A surface crowded with both positive and negative charges is an awkward place to bind, because a side chain that pairs with one neighbor may repel the next. This site on an archaeal deoxyuridine 5'-triphosphate nucleotidohydrolase mixes such charges with an exposed phenylalanine and loop backbone. The binder is an 80-residue helical miniprotein.

Target sequence: MLGRSEILRLIKDENLLSDWDEKALGGSGYDLRAGRFYRLKSSSFLGVSSRKTPQVEEIFGDKLVLAPDEYVLVESVESVKMPAGVAARILPRSSLFRCGCMLYTALVDPGFTGTLTMGLKNECAHEFTLERGARVAQIVFEKVEGTTTLYAGKYQGGKIV

Starting binder: SEEEGMSEEELRARIKRLKEQVGEAGEEAQALGADTSEVREQYYEVYRLPLRNAADLRRLVRRLRAVLARARATLARARQ

Predicted starting complex, target first:
């Protein structure tokens, strides 16, 4: 796990994070802010050799209001530019699950560039409100041991779907 | 201007209120079927701006006032 000084070095020398808030950098990770929100508006398919991602509708407003069982995609304010030898993990801030929400995250591969997309679902029977710009996750960085390849997936550049 | 005499705390409170007003106007215009894409992009850009000092905060207030005026114009047209 990379510490604060190494994260700062990578930000300065390799643009590891852009549009970032210095106050959100911790000792061993960075707190990502909720930037944009999307509802899923169509069916989807994930197959062995093909996929059909759903259509989305971007949610406007200062606040996101999630009804019970509602699911949205959350896009970070920050963008990453992952160095060739560094991967990242995204962990939810505990305030989300204390408020009854699950945050769904994925590995961030070396060579990925763009904003980060997460899933957010309200698992409880009460309404949850999230202010745009609130810190929702912590990204942590790790060196990849040995030889690795760079991200060549379909979401390069921070595509939501 | 009015912002020239405001403390950083007052400017931050003004920014918070302006963000709320833009969001409300934009959300209502979108619900009425208006094309809010340009206003929405201008609104999201404010979350990327540096806020290091009072000059940055005053610039953000002016930016948000302009975005709010556009959001309200869009909403007014959608209501016609």
């Amino acid at each position: 796990m990379l510490g604060r000084s190494e994260i700062l070095r990578l930000i300065k020398d390799e643009n590891l994070l852009s549009d970032w808030d210095e106050k959100a950098l911790g000792g061993s990770g960075y707190d990502l802010r909720a930037g944009r929100f999307y509802r899923l508006k169509s069916s989807s398919f994930l197959g062995v050799s093909s996929r059909k991602t759903p259509q989305v509708e971007e949610i406007f407003g200062d606040k996101l209001v999630l009804a019970p069982d509602e699911y949205v995609l959350v896009e970070s304010v920050e963008s990453v530019k992952m160095p060739a030898g560094v991967a990242a993990r995204i962990l939810p801030r505990s305030s989300l699950f204390r408020c009854g929400c699950m945050l769904y995250t994925a590995l961030v591969d070396p060579g990925f560039t763009g904003t980060l997309t997460m899933g957010l679902k309200n698992e409880c029977a009460h309404e949850f409100t999230l202010e745009r710009g609130a810190r929702v996750a912590q990204i942590v960085f790790e060196k990849v041991e040995g030889t690795t390849t760079l991200y060549a997936g379909k979401y390069q550049g921070g595509k939501i779907v | 201007s009015e912002e020239e005499g405001m403390s950083e705390e007052e400017l931050r409170a003004r920014i918070k209120r302006l963000k709320e007003q833009v969001g409300e106007a934009g959300e209502e215009a979108q619900a009425l079927g208006a094309d809010t894409s340009e206003v929405r992009e201008q609104y999201y850009e404010v979350y990327r701006l540096p806020l290091r000092n009072a000059a940055d905060l005053r610039r953000l207030v002016r930016r948000l006032r302009a975005v709010l005026a556009r959001a309200r114009a869009t909403l007014a047209r959608a209501r016609q």

All structures and outcomes here come from computation, not from measured binding. Each variant is compared with the template, the best design so far.

## Variant 1: Q30K and E41Q

Swapping Q30K in the binder's helix 1 and E41Q in helix 2 is predicted to weaken binding. K30 keeps the hydrogen bond to the backbone of target E58 and adds a salt bridge to target E57. Q41 escapes repulsion from E58, but its salt bridge to target R36 becomes a hydrogen bond. The new ion pair may not repay the lost one, though the swaps cannot be judged separately.

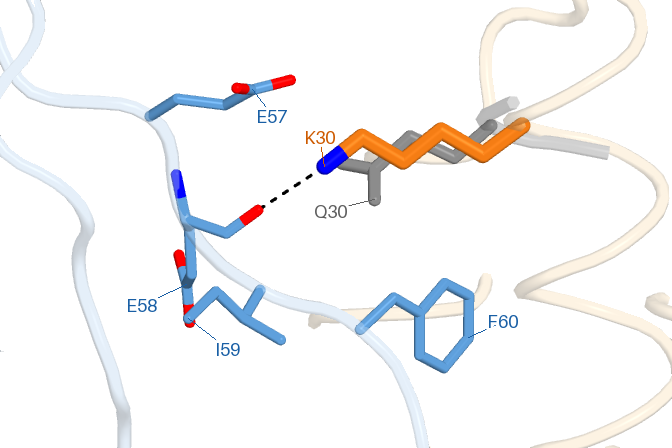
Q30K near target E57, E58 and F60, with the old side chain gray, the new one orange and target residues blue. The close-ups each come from a single predicted structure, whose polar contacts are dashed; only those that persist from model to model count as bonds in the text.

## Variant 2: R48P

For R48P, in helix 2, the predicted effect is strongly negative. R48 lies against target D19 and forms a salt bridge with it, whereas the variant has no reliable bound model. Proline removes the charge and a backbone NH, so it may disturb the helix too.

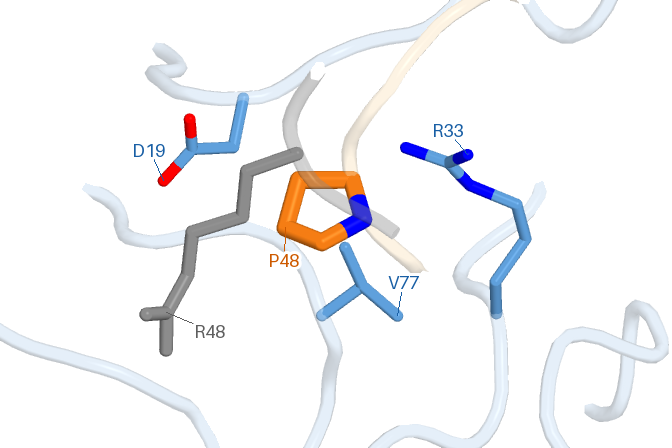
R48P with target D19, R33 and V77.

## Variant 3: Y44R and R48L

Together, Y44R and R48L in helix 2 are predicted to weaken binding greatly. Y44 contacts target R36, E58 and R132, hydrogen bonding to E58. The variant cannot be placed with confidence. Plausibly, R44 is repelled by the two target arginines, while L48 cannot pair with D19.

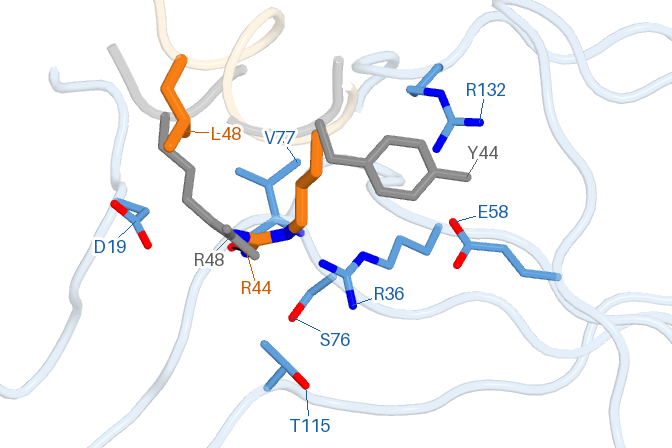
Y44R and R48L with target D19, R36, E58 and R132.

## Variant 4: R40F and Y43I

The helix 2 pair R40F and Y43I has a strongly negative predicted effect. Both original residues rest on target F60, and R40 also forms a salt bridge with target E58. No dependable pose remains, suggesting that hydrophobicity alone cannot replace their shape and charge.

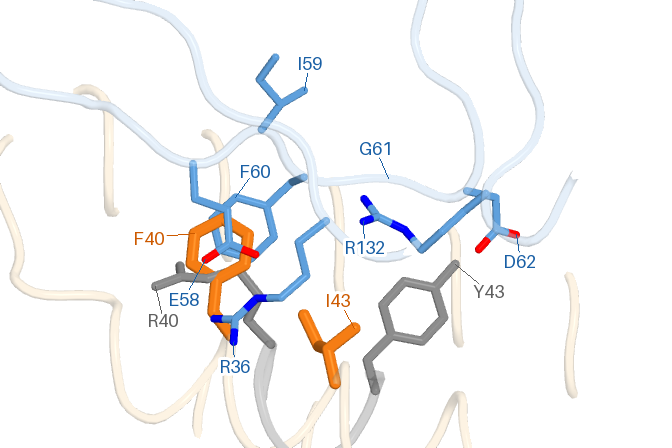
R40F and Y43I with target E58, F60 and D62.

## Variant 5: Y44R and R52N

Combining Y44R with the loop swap R52N is predicted to weaken binding severely. Again the pose is uncertain. Binder R52 has no lasting target contact, so suspicion falls on R44 beside target R36 and R132, although it is never tested alone.

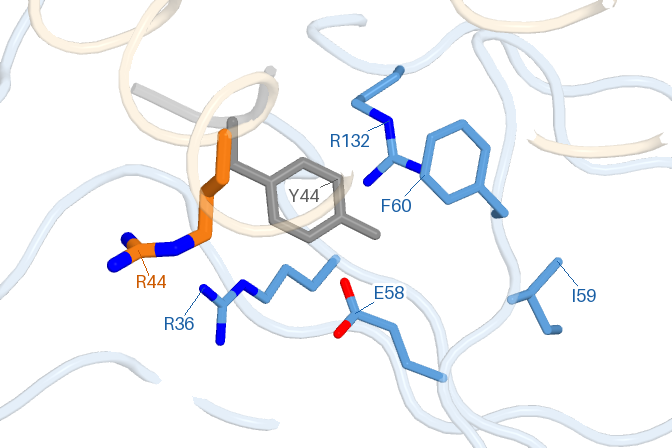
Y44R with target R36, E58 and R132.

## Variant 6: V39Q and Y43F

V39Q and Y43F, both in helix 2, are predicted to strengthen binding. Both positions stay against target F60, F43 also reaches target D62, and binder Q30 gains a hydrogen bond to the F60 backbone. Losing the hydroxyl may let the ring settle better, but Q39 could equally contribute. This variant becomes the template.

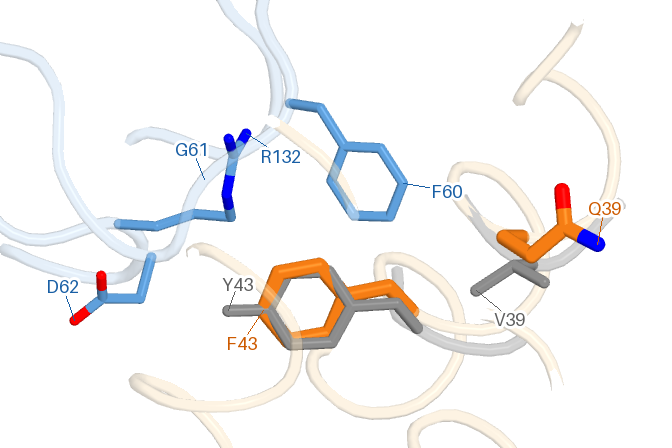
Y43F and V39Q with target F60, G61 and D62.

## Variant 7: E20Q and E41L

With E20Q in helix 1 and E41L in helix 2, the predicted effect is neutral. Q20 touches target D62 without the former repulsion. L41 sheds the repulsion from target E58, but loses the salt bridge to R36 and only grazes it. Gains and losses may cancel, and the template stays.

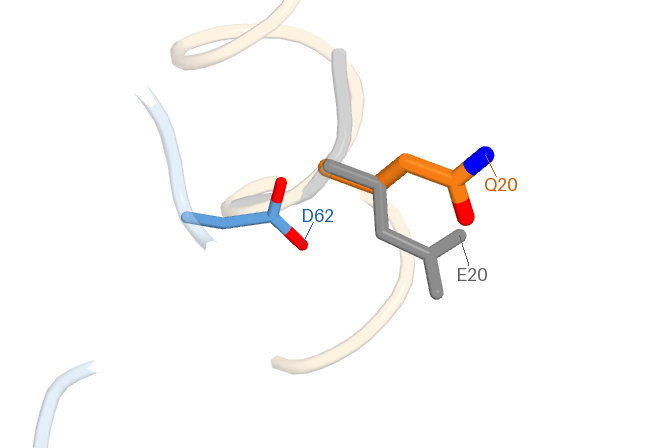
E20Q beside target D62.

## Variant 8: E24D and E27Q

The predicted effect of E24D and E27Q, in helix 1, is positive. Position 24 makes no persistent contact either way. Q27 keeps its packing on target F60 and G61 and adds a hydrogen bond to the F60 backbone. An amide can donate a hydrogen bond where a carboxylate cannot, making Q27 the likelier contributor. Both swaps are carried forward.

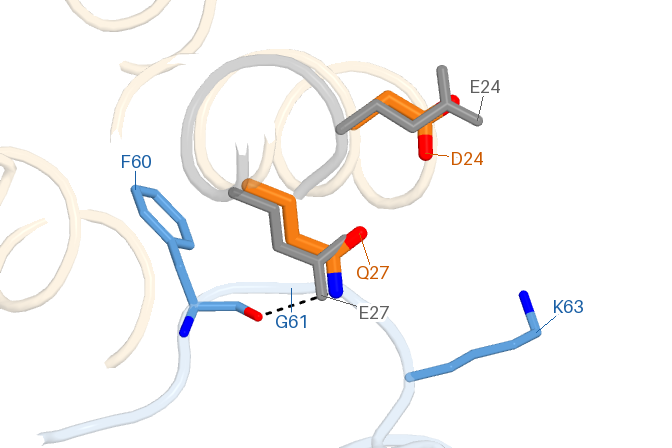
E27Q and E24D with target F60, G61 and K63.

## Variant 9: Q27Y and E41S

Q27Y in helix 1 with E41S in helix 2 is predicted to weaken binding. Y27 loses the backbone hydrogen bond and only brushes target F60 and G61, while S41 gives up the salt bridge to target R36. Either loss could matter.

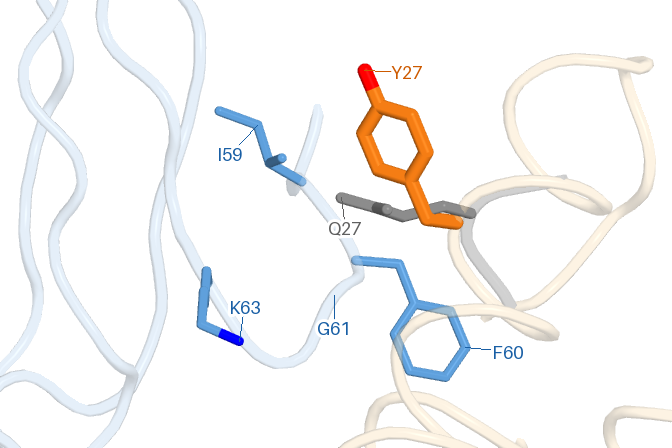
Q27Y near target F60 and G61.

## Variant 10: E20D and E41N

Introducing E20D in helix 1 and E41N in helix 2 has a strongly negative predicted effect. D20 still pairs with target K63 and sits near the like charge of D62. N41 hydrogen bonds to target R36 in place of a salt bridge. Binder Y47 leaves target V77 and gains a hydrogen bond to D62, hinting at a shifted fit. These changes do not readily explain so large a loss.

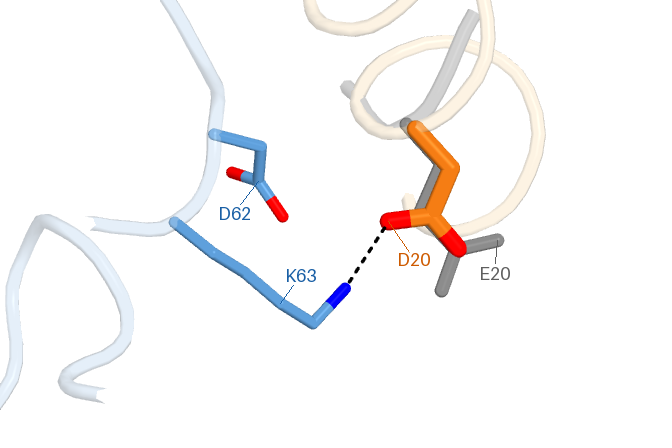
E20D with target D62 and K63.

## Variant 11: F43W

On its own, F43W in helix 2 is predicted to weaken binding sharply. Tryptophan keeps target F60 and D62 and adds G61 and R132, but binder V22 loses F60 and binder Y47 loses V77. The larger ring seems to gain its contacts by displacing others.

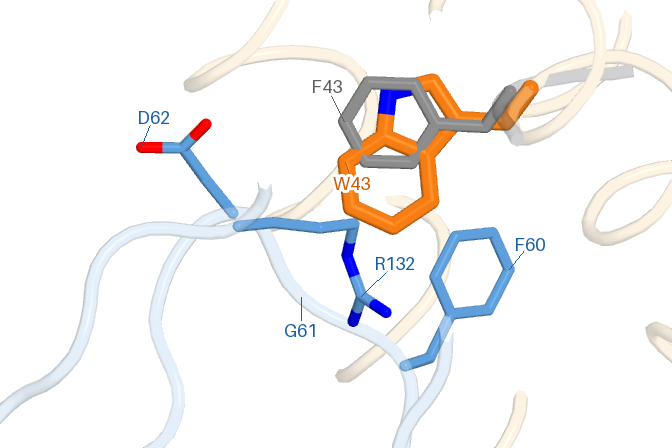
F43W with target F60, G61, D62 and R132.

## Variant 12: F43L

For F43L the predicted effect is also strongly negative. Leucine retains target F60 but no longer reaches D62. With tryptophan faring poorly too, this position appears to need a flat ring of about phenylalanine's size.

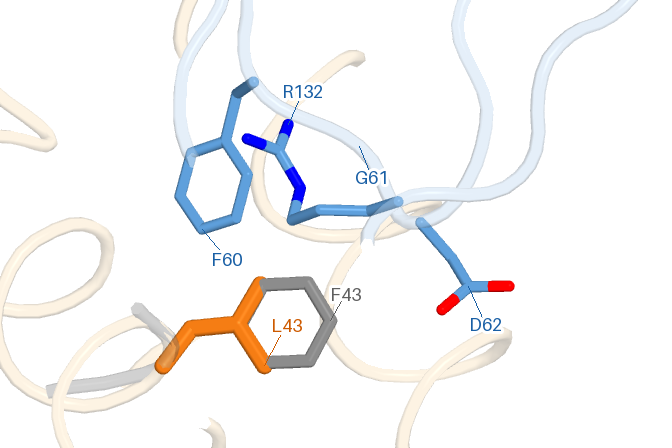
F43L with target F60 and D62.

## Variant 13: Q30T and R40I

The swaps Q30T in helix 1 and R40I in helix 2 are predicted to weaken binding. T30 loses the hydrogen bonds to the backbone of target E58 and F60. I40 still lies against both residues but cannot form the E58 salt bridge, and binder Y47 slips off V77. The lost polar contacts are the probable cost.

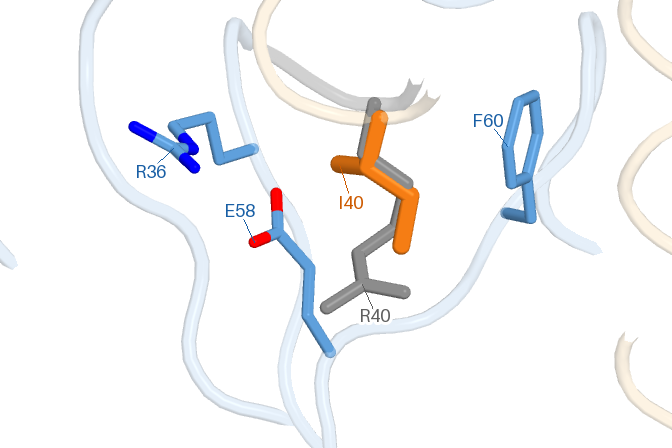
R40I with target R36, E58 and F60.

## Variant 14: K19N and E20R

Binding is predicted to weaken greatly with K19N and E20R in helix 1. Binder position 19 scarcely meets target D62 in either form. R20 turns a salt bridge with target K63 into repulsion, which probably outweighs both the relief near D62 and a new contact between binder F43 and target G61.

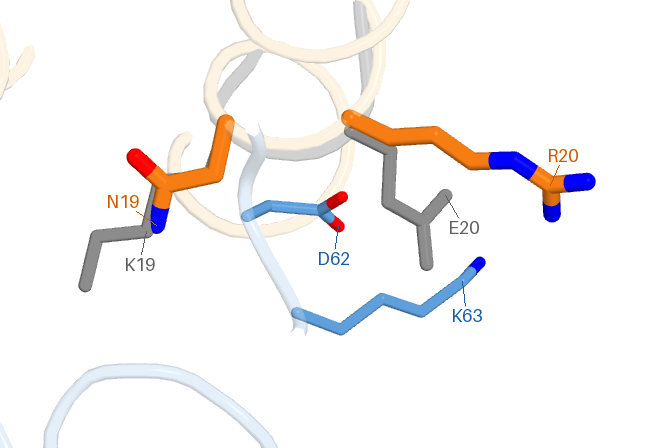
E20R and K19N with target D62 and K63.

## Variant 15: R40D and F43L

Pairing R40D with F43L in helix 2 gives a strongly negative predicted effect. No trustworthy pose emerges. F43L alone is costly but keeps a pose, so aspartate likely adds harm by facing target E58 with a like charge.

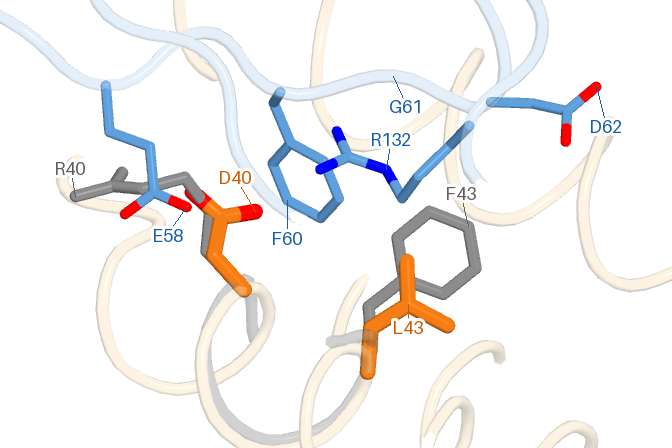
F43L and R40D, laid onto the template's pose, with target E58, F60 and D62.

## Variant 16: Q30N

The single helix 1 swap Q30N is predicted to weaken binding. Both hydrogen bonds to the backbone of target E58 and F60 disappear, as does binder Y47's contact with V77. Asparagine has the same amide on a chain one carbon shorter, so reach appears to matter.

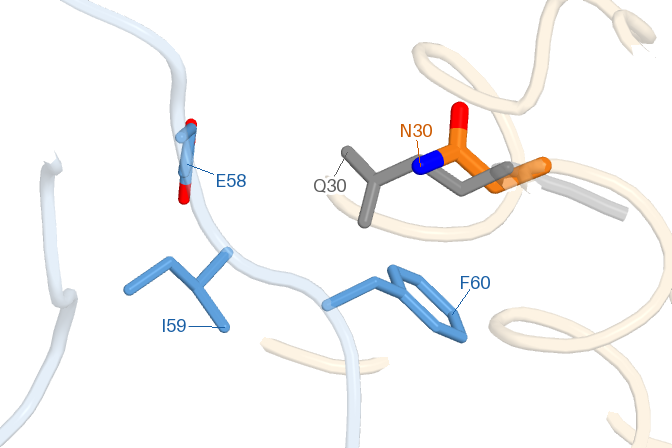
Q30N near target E58, I59 and F60.

## Variant 17: E20L and R48S

For E20L in helix 1 and R48S in helix 2, the predicted effect is strongly negative. L20 loses the salt bridge to target K63, and S48 touches target D19 without pairing with its charge. Removing two ion pairs at once may explain the size of the drop.

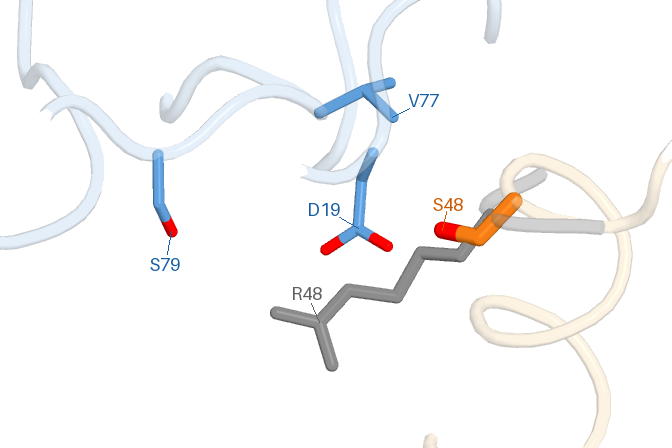
R48S with target D19, V77 and S79.

## Variant 18: Y44A

Y44A, in helix 2, is predicted to strengthen binding. In the current template, Y44 contacts target G35, R36 and V77 and hydrogen bonds to the backbone of S76 and V77. Alanine touches only R36. Nearby charges shift as well: binder E41 is no longer close to target E58, while binder R40 approaches R36, and binder D24 and E20 close in on D62. The contacts do not explain the gain, though less bulk may let the helix seat more comfortably. The swap is kept.

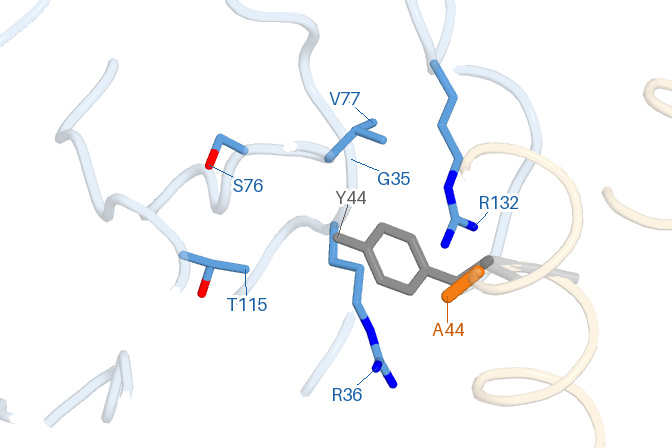
Y44A with target G35, R36, S76 and V77.

## What this target wants

Variant 18 is the best design overall, carrying E24D, E27Q, V39Q, Y43F and Y44A. It has a confidently modelled interface and is predicted to bind much more strongly than the starting binder.

Final binder: SEEEGMSEEELRARIKRLKEQVGDAGQEAQALGADTSEQREQFAEVYRLPLRNAADLRRLVRRLRAVLARARATLARARQ

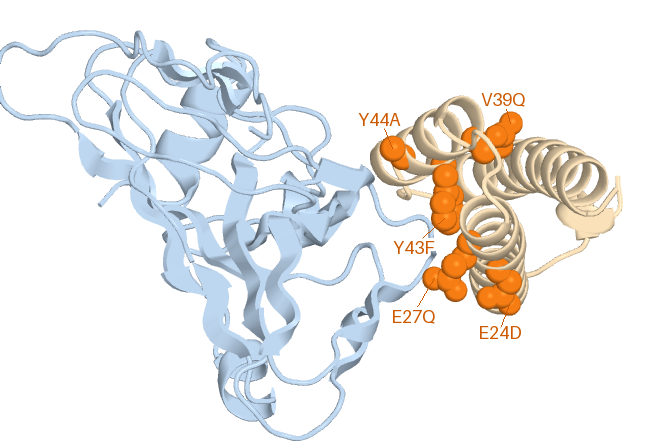
The final complex, with the target pale blue, the binder pale orange and side chains changed from the start as orange spheres.

The predictions favor surrounding target F60 with binder V22, T36, Q39, R40 and F43, with phenylalanine preferred to leucine or tryptophan at 43. They favor glutamines at 27 and 30, long enough to hydrogen bond to the target loop's backbone. At 44, alanine suits better than tyrosine. Binder Y47, never swapped, rests on target V77, R132 and G133, and its V77 contact is missing from several poorer variants.

Around this center, the predictions favor keeping binder R40 opposite target E58 and binder R48 by target D19, although the latter pair only packs in the final model. Binder E20 and E41 pair with target K63 and R36, but replacing them with glutamine and leucine together is tolerated. The predictions argue against proline at 48, a shortened side chain at 30 and, on evidence from paired swaps, arginine at 20 or 44 and aspartate at 40.